Changing a minibinder against ATPase P, step by step

The target was ATPase P from Gammaproteobacteria.

Target sequence: MRFTIPGQPELDIRHVVFDYNGTIAVDGALIPGVAAQINRFAPQLTFHVITADTYGTVERALQGVACTVHVITGNRQDASKLQYVGQLGKENVLAVGNGNNDKLMLQAAALGIALIQDEGASAHALMAADVVCKSVLDVFEYFATPNRLVATLRN

Starting binder sequence: GIEEASKEIREELDGASEEELEKARPIFKALEDAAFNLLLKAAEEDDDAAEFYNVLMRGLKRIVMHIEYLLQEARRARQ

Modelled complex:
């Protein structure tokens, strides 16, 4: 999905990377509407969910959702998230997060979005991001209504 | 610092020809990619080095983005 932004290079977003907790989930529960929105835009974008959950709980929560679940198992979650964004091609990634361990991927991605939802956001994540939204559903509205993102990013 | 140097480089690039921008792009892209790899290595074990490389990568990313923007504008002006 391409975004033409006056005063900035064109964005060619191919991958959308979500953190799970605090981003698409609140208190461990998937936010209503997220599954439907992922499936709506899956023909145009490749969706990824990063989680440290090795118990399979996140994978079960995302059954029937057209996304790739990437389980990280190392001690440095920030480095593991950064590595995954790099493997996808960081220039084609829109990354979404809220936590302190999201800051590296948010800065490295072509576009970083920090969310301030019921679990809050790390100040480091806010400073690393290009855009701040109050809801993950507002991120999907950028895909439905690209002019909202263009208006937010233009000088 | 790094952010100020990045800004000064971007300002100099405003005066560059399309040919100069095409030559500069792979150089700064290679530097950005090197900074990214250094950040990846540092993020595993050394938070102070990781912070330095993160700032460096951000400054280089902004330079590359600015070159891409200027090249896109030059191409649009020819159409």
């Amino acid at each position: 999905m391409r975004f033409t932004i006056p005063g900035q290079p064109e964005l060619d977003i191919r991958h959308v990377v979500f953190d799970y907790n605090g981003t698409i989930a609140v208190d461990g529960a998937l936010i209503p509407g997220v599954a439907a929105q992922i499936n709506r835009f899956a023909p145009q974008l490749t969706f990824h969910v990063i989680t440290a959950d090795t118990y399979g709980t996140v994978e079960r929560a995302l059954q029937g959702v057209a996304c790739t679940v990437h389980v990280i198992t190392g001690n440095r979650q920030d480095a593991s998230k950064l590595q995954y964004v790099g493997q996808l091609g960081k220039e084609n990634v829109l990354a979404v997060g809220n936590g302190n361990n999201d800051k590296l991927m948010l800065q490295a991605a072509a576009l970083g979005i920090a969310l301030i939802q019921d679990e809050g956001a790390s100040a480091h994540a806010l400073m690393a991001a290009d855009v701040v939204c109050k809801s993950v559903l507002d991120v999907f509205e950028y895909f439905a209504t690209p002019n909202r993102l263009v208006a937010t990013l233009r000088n | 610092g790094i952010e100020e140097a990045s800004k000064e480089i971007r300002e100099e690039l405003d005066g560059a020809s399309e040919e100069e921008l095409e030559k500069a792009r792979p150089i700064f892209k290679a530097l950005e990619d090197a900074a990214f790899n250094l950040l990846l290595k540092a993020a595993e074990e050394d938070d102070d080095a990781a912070e330095f490389y993160n700032v460096l990568m951000r400054g280089l990313k902004r330079i590359v983005m600015h070159i891409e923007y200027l090249l896109q504008e030059a191409r649009r002006a020819r159409q």

No experiment stands behind the structures or binding outcomes here; all are computed predictions.

The first step was R25Y, at a position on the binder's second helix with no lasting target contact. The result was probably a better binder and became the working design. The tyrosine made no consistent contact either, so the interface did not explain the gain.

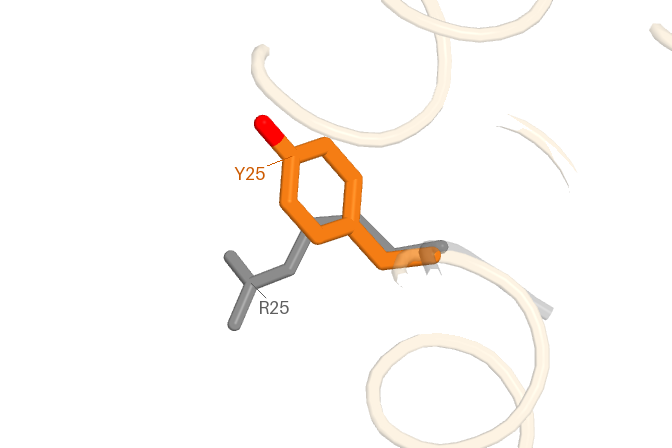
R25Y, with no target residue near enough to draw; close-ups show old side chains in gray, new ones in orange and target residues in blue. The close-ups each come from a single predicted structure, whose polar contacts are dashed; the text goes by what most predictions agree on, which may be fewer bonds.

Next, A50E replaced a third-helix alanine that had no regular partner on the target. Predicted engagement was comparable to the working design's, so alanine stayed. The glutamate formed a salt bridge with target R76 but lay near target D78, and attraction and repulsion may have cancelled.

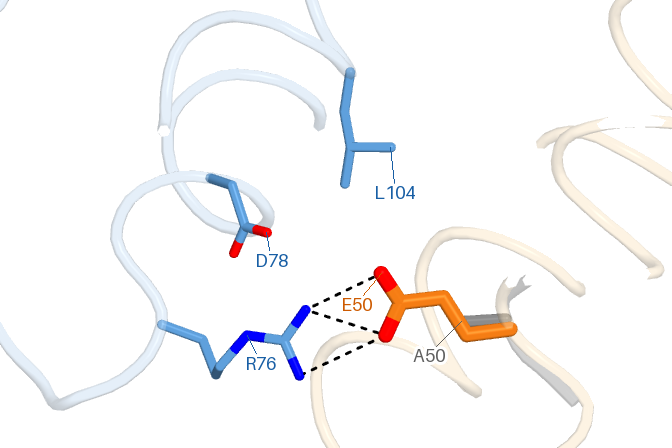
A50E with target R76, D78 and L104.

K29R and F36R came together on the second helix, where K29 had paired with target E91 and F36 had rested against target L82, G86, K90 and A108. The predicted effect on binding was strongly unfavorable, and both were dropped. No reliable bound arrangement emerged. Putting a charge in the ring's largely nonpolar seat was a plausible cause, though neither change was tested alone.

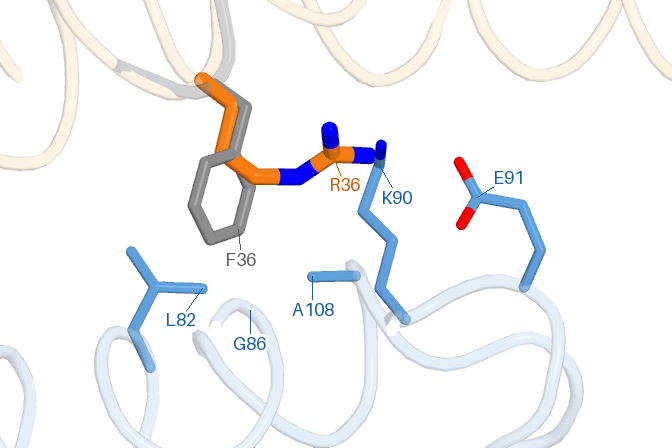
F36R laid onto the earlier design's pose, with target L82, G86, K90, E91 and A108.

E44D and D46E altered a second-helix glutamate touching target A79 and a loop aspartate paired with target R76. The modelled complex held about as before, and neither was kept. Binder D44 only grazed the target, while E46 touched target R76 without the salt bridge, suggesting that bridge was dispensable.

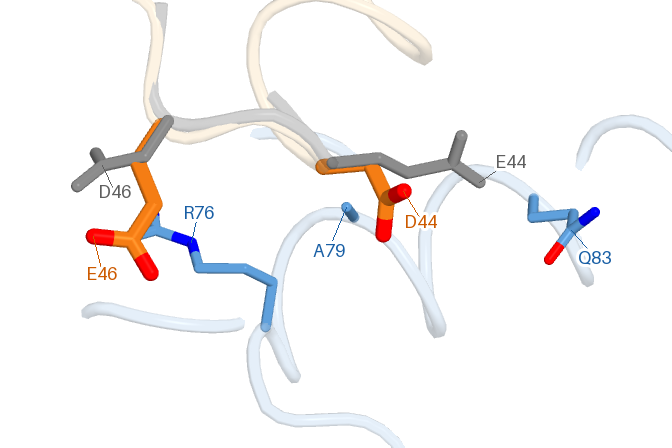
E44D and D46E with target R76, A79 and Q83.

R58W and M65D changed the third helix, where R58 had hydrogen-bonded to target Q107 and M65 had lain against target P9. This was probably a far worse binder and was discarded. It could not be placed on the target with confidence. A bulky tryptophan, a charge beside the nonpolar proline, or both might have been responsible.

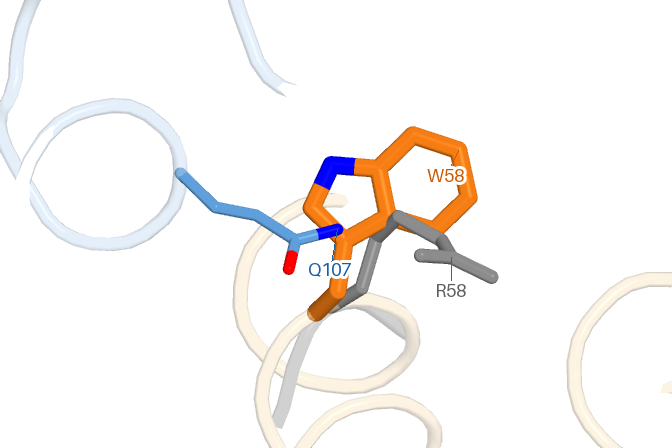
R58W with target Q107.

Y69H and Q72Y followed, farther along that helix. Binder Y69 had covered target loop residues G7, Q8 and P9, while Q72 had touched target P9 and hydrogen-bonded to the backbone of target E10. Predicted engagement fell far below the working design's, and the pair was dropped. Histidine kept the loop contacts, but Y72 made no lasting ones. The lost hydrogen bond may have mattered, as may the smaller ring at 69.

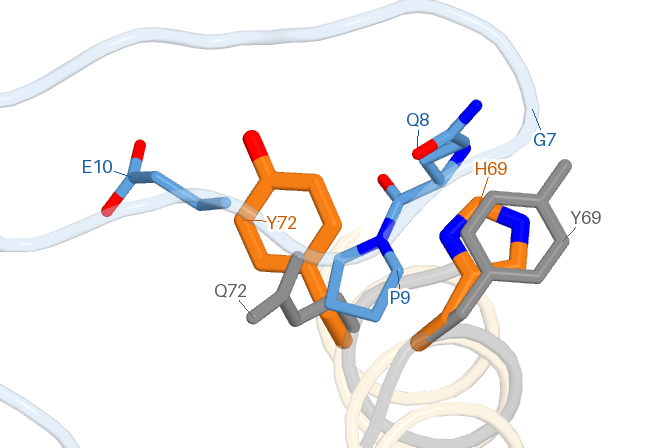
Y69H and Q72Y with target G7, Q8, P9 and E10.

E68K reversed the charge of a third-helix residue resting on target P9. Its computed effect on binding was neutral, so glutamate remained. The lysine only brushed the proline, suggesting this contact contributed little.

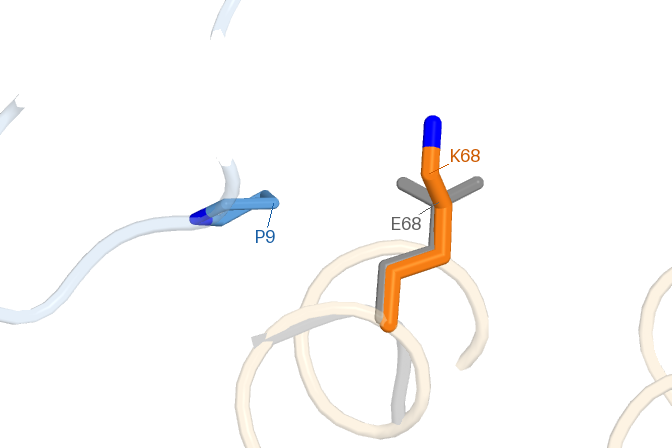
E68K with target P9.

R58K replaced the arginine that touched and hydrogen-bonded to target Q107. With lysine, the predicted complex was about as strong, and the working design stood. Contact with target Q107 survived without the hydrogen bond, which therefore seemed unnecessary.

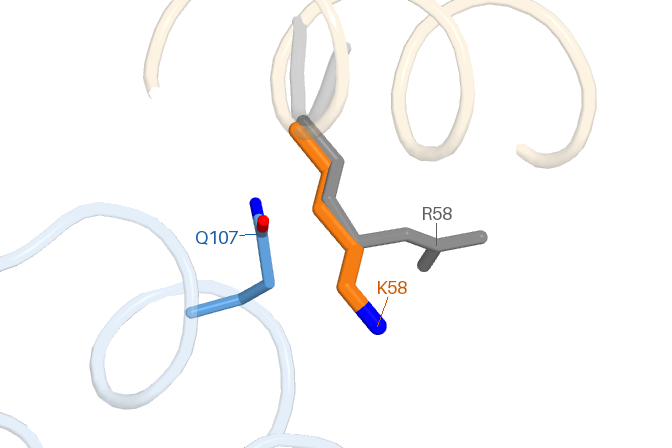
R58K with target Q107.

D46Y and K61R replaced the loop partner of target R76 and a third-helix lysine hydrogen-bonded to the backbone of target Q107 and A109. The variant was probably a much worse binder and was set aside. Binder Y46 touched target R76 without a salt bridge, R61 merely skimmed target A110, and binder R58 lost its hydrogen bond. Since losing the bonds at 46 and 58 had been tolerated earlier, suspicion fell on 61, where lysine's compact charged tip may fit the backbone carbonyls better than arginine's broad one.

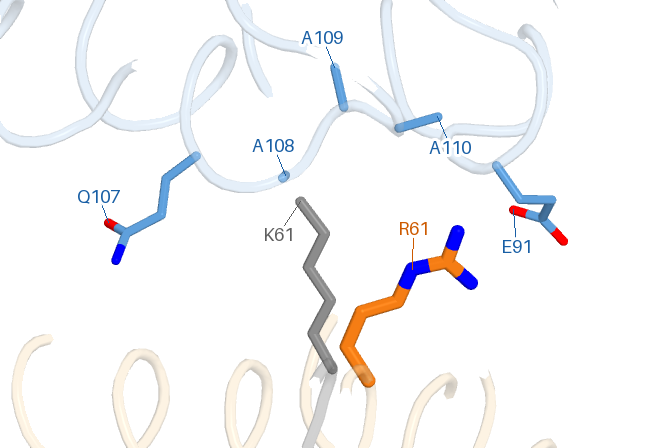
K61R with target E91, Q107, A108, A109 and A110.

A43I enlarged a second-helix alanine that touched target A79 and made a backbone hydrogen bond to target R76. Computed engagement was greatly reduced, so alanine stayed. Isoleucine touched both residues, but the hydrogen bond vanished and binder F36 lost target A108. The branched side chain may have wedged the helix out of position.

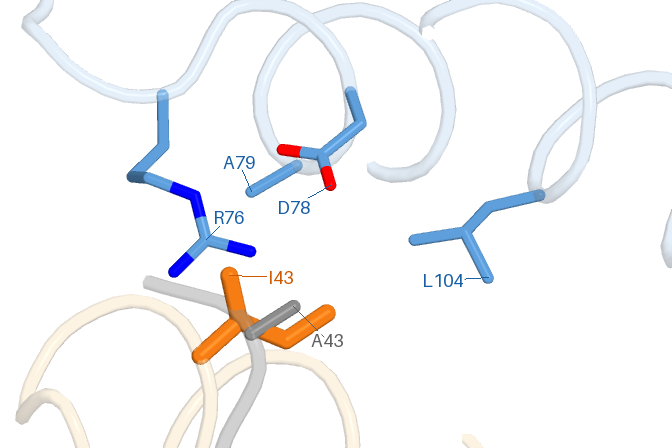
A43I with target R76, D78, A79 and L104.

L40F changed a second-helix leucine nestled against A79, L82 and Q83 on a target helix. The predicted effect was highly unfavorable for binding, and leucine was retained. Phenylalanine kept two of those partners but lost target L82, perhaps because a rigid ring could not settle where leucine had.

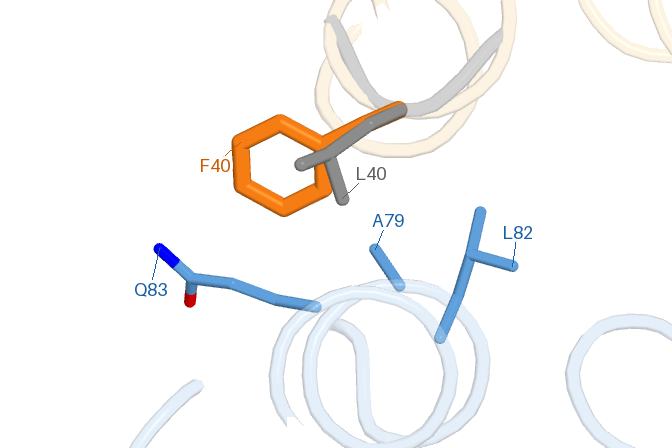
L40F with target A79, L82 and Q83.

L39I and L40R changed that same leucine and its neighbor, L39, which had touched target L82 and L104. Owing to the pair, the modelled complex weakened greatly, and both were rejected. Binder I39 kept its partners, but R40 reached only target Q83, and binder A43 lost target A79. As with phenylalanine, poorer nonpolar packing at 40 was the likelier cause.

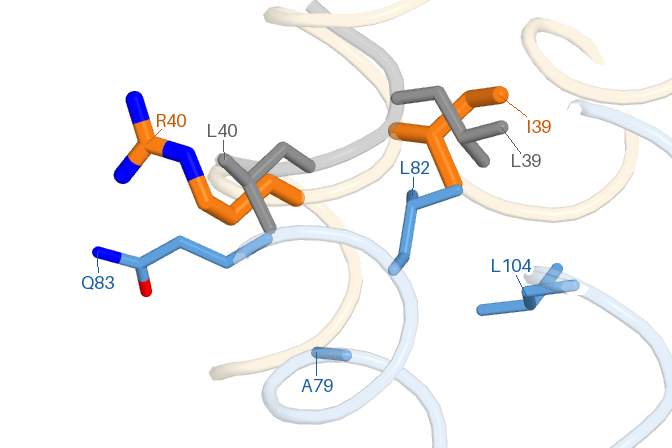
L39I and L40R with target A79, L82, Q83 and L104.

R58L and M65L replaced the residues lying against target Q107 and P9, respectively. This was probably neutral for binding and was not carried forward. Both leucines kept those contacts, though the hydrogen bond at 58 disappeared, as did binder A43's contact with target A79. Nonpolar packing apparently sufficed at both positions.

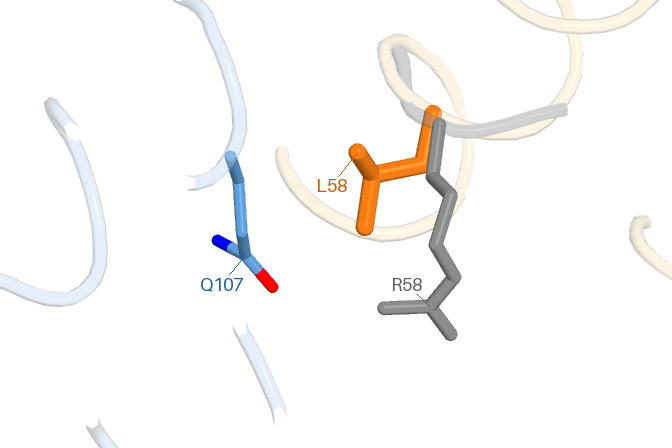
R58L with target Q107.

F36Y and E44M changed the ring against target L82, G86, K90 and A108 and the glutamate against target A79. Predicted engagement improved, and both entered the working design. Tyrosine gave up target A108 but kept the other contacts and hydrogen-bonded to the backbone of target L82. Methionine lay across target A79 and Q83. The added hydroxyl, the broader packing or both could have helped.

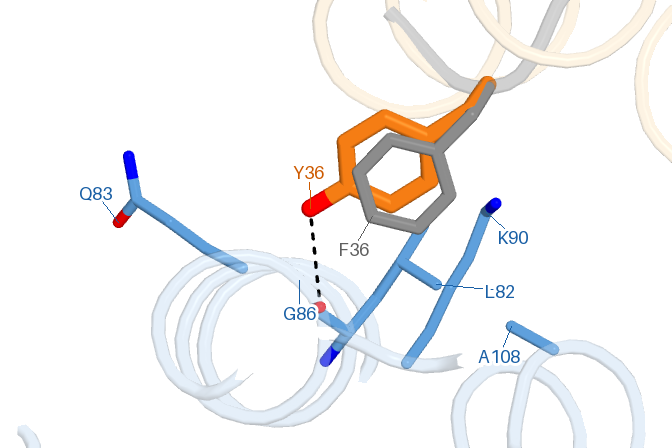
F36Y with target L82, Q83, G86, K90 and A108.

E32Q and M57K replaced a second-helix glutamate paired with target K90 and a third-helix methionine touching target A108. The result was probably a far worse binder, and neither was kept. Binder Q32 scarcely reached target K90. Binder K57 hydrogen-bonded to target Q107, while binder N54 and R58 lost their bonds to it. The missing salt bridge, lost packing and rearranged bonds were all possible causes.

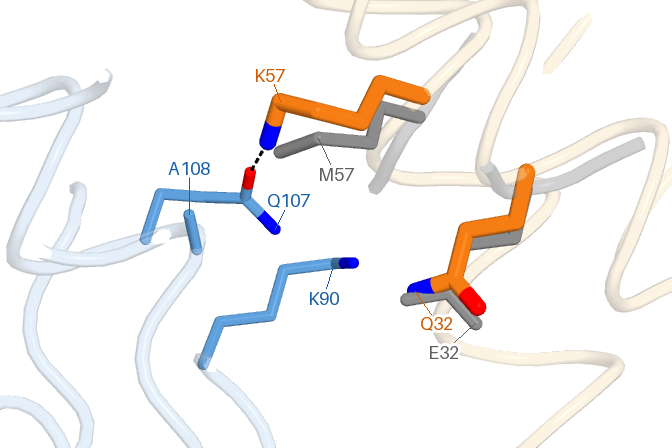
E32Q and M57K with target K90, Q107 and A108.

L40F and K61L altered the leucine against target A79, L82 and Q83 and the lysine bonded to the backbone of target Q107 and A109. Predicted engagement dropped sharply, leaving the working design unchanged. No trustworthy complex emerged. L40F had already been costly alone, so K61L's share was unclear, although a leucine side chain cannot donate hydrogen bonds.

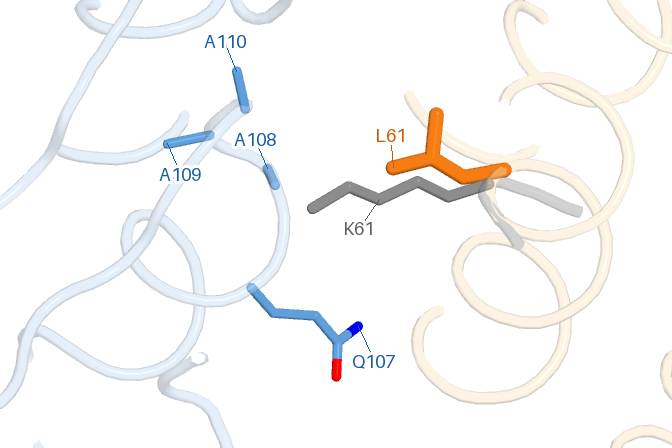
K61L laid onto the earlier design's pose, with target Q107, A108, A109 and A110.

K29E reversed a charge that paired with target E91 while lying near target K90. The computed effect was unfavorable for binding, so lysine stayed. Glutamate found no stable partner, suggesting that the original salt bridge had outweighed the repulsion between the lysines.

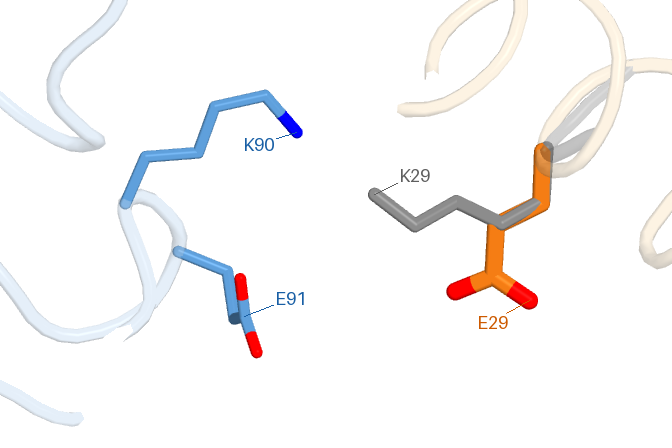
K29E with target K90 and E91.

A50E returned alongside N54Y on the third helix. Binder A50 had lacked a regular contact, while N54 had hydrogen-bonded to target Q107. Owing to these changes, the predicted complex strengthened, and both were kept. Binder E50 again paired with target R76 near D78. Tyrosine spread over target K103, L104 and Q107, hydrogen-bonding to the last. Binder E51 gained a salt bridge with target K103, while R58 lost its hydrogen bond. Because A50E alone had been neutral earlier, the tyrosine's wider packing probably drove the gain, though the two may have cooperated.

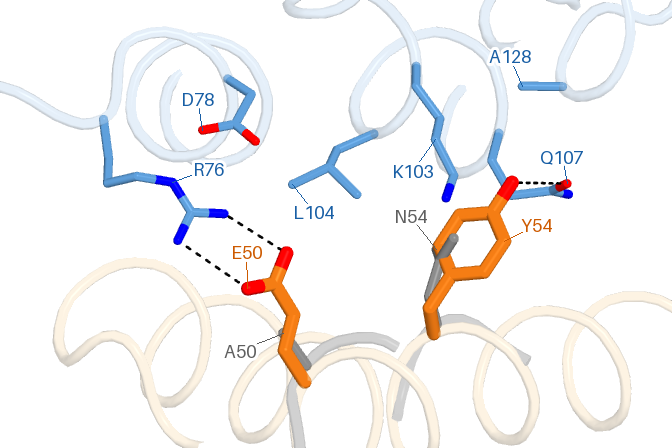
A50E and N54Y with target R76, D78, K103, L104 and Q107.

This working design was the best overall and was predicted to bind far better than the start. It carried R25Y, F36Y, E44M, A50E and N54Y, and its interface was modelled with confidence.

Final binder sequence: GIEEASKEIREELDGASEEELEKAYPIFKALEDAAYNLLLKAAMEDDDAEEFYYVLMRGLKRIVMHIEYLLQEARRARQ

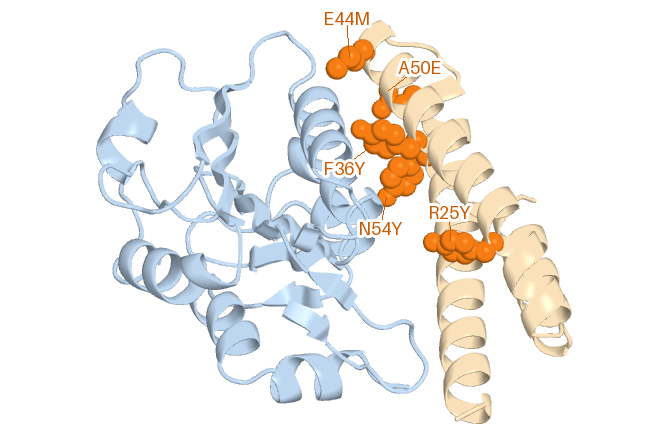
The final complex, with the target pale blue, the binder pale orange and side chains differing from the start as orange spheres.

On the binder's second helix, the predictions favored a snug, largely nonpolar face against the target helix around L82: an aromatic ring at 36, leucines at 39 and 40, and a small alanine at 43, with Y36 and M44 favored as a pair. Beside it, binder K29, E32 and D33 supplied opposite charges for target E91 and K90. Binder Y25 was also favored, for no evident interface reason.

On the third helix, they favored tyrosine at 54 against target K103, L104 and Q107, accompanied by glutamates at 50 and 51. They also supported keeping methionine at 57, lysine at 61 for the target backbone, and a nonpolar residue at 65 with Y69 and Q72 along the target's P9 loop. Binder positions 58 and 68 tolerated some variation. The predictions argued against bulk at 43, phenylalanine at 40 and an acid at 29 and, less certainly because the changes were paired, against charges at 36, 40, 57 and 65.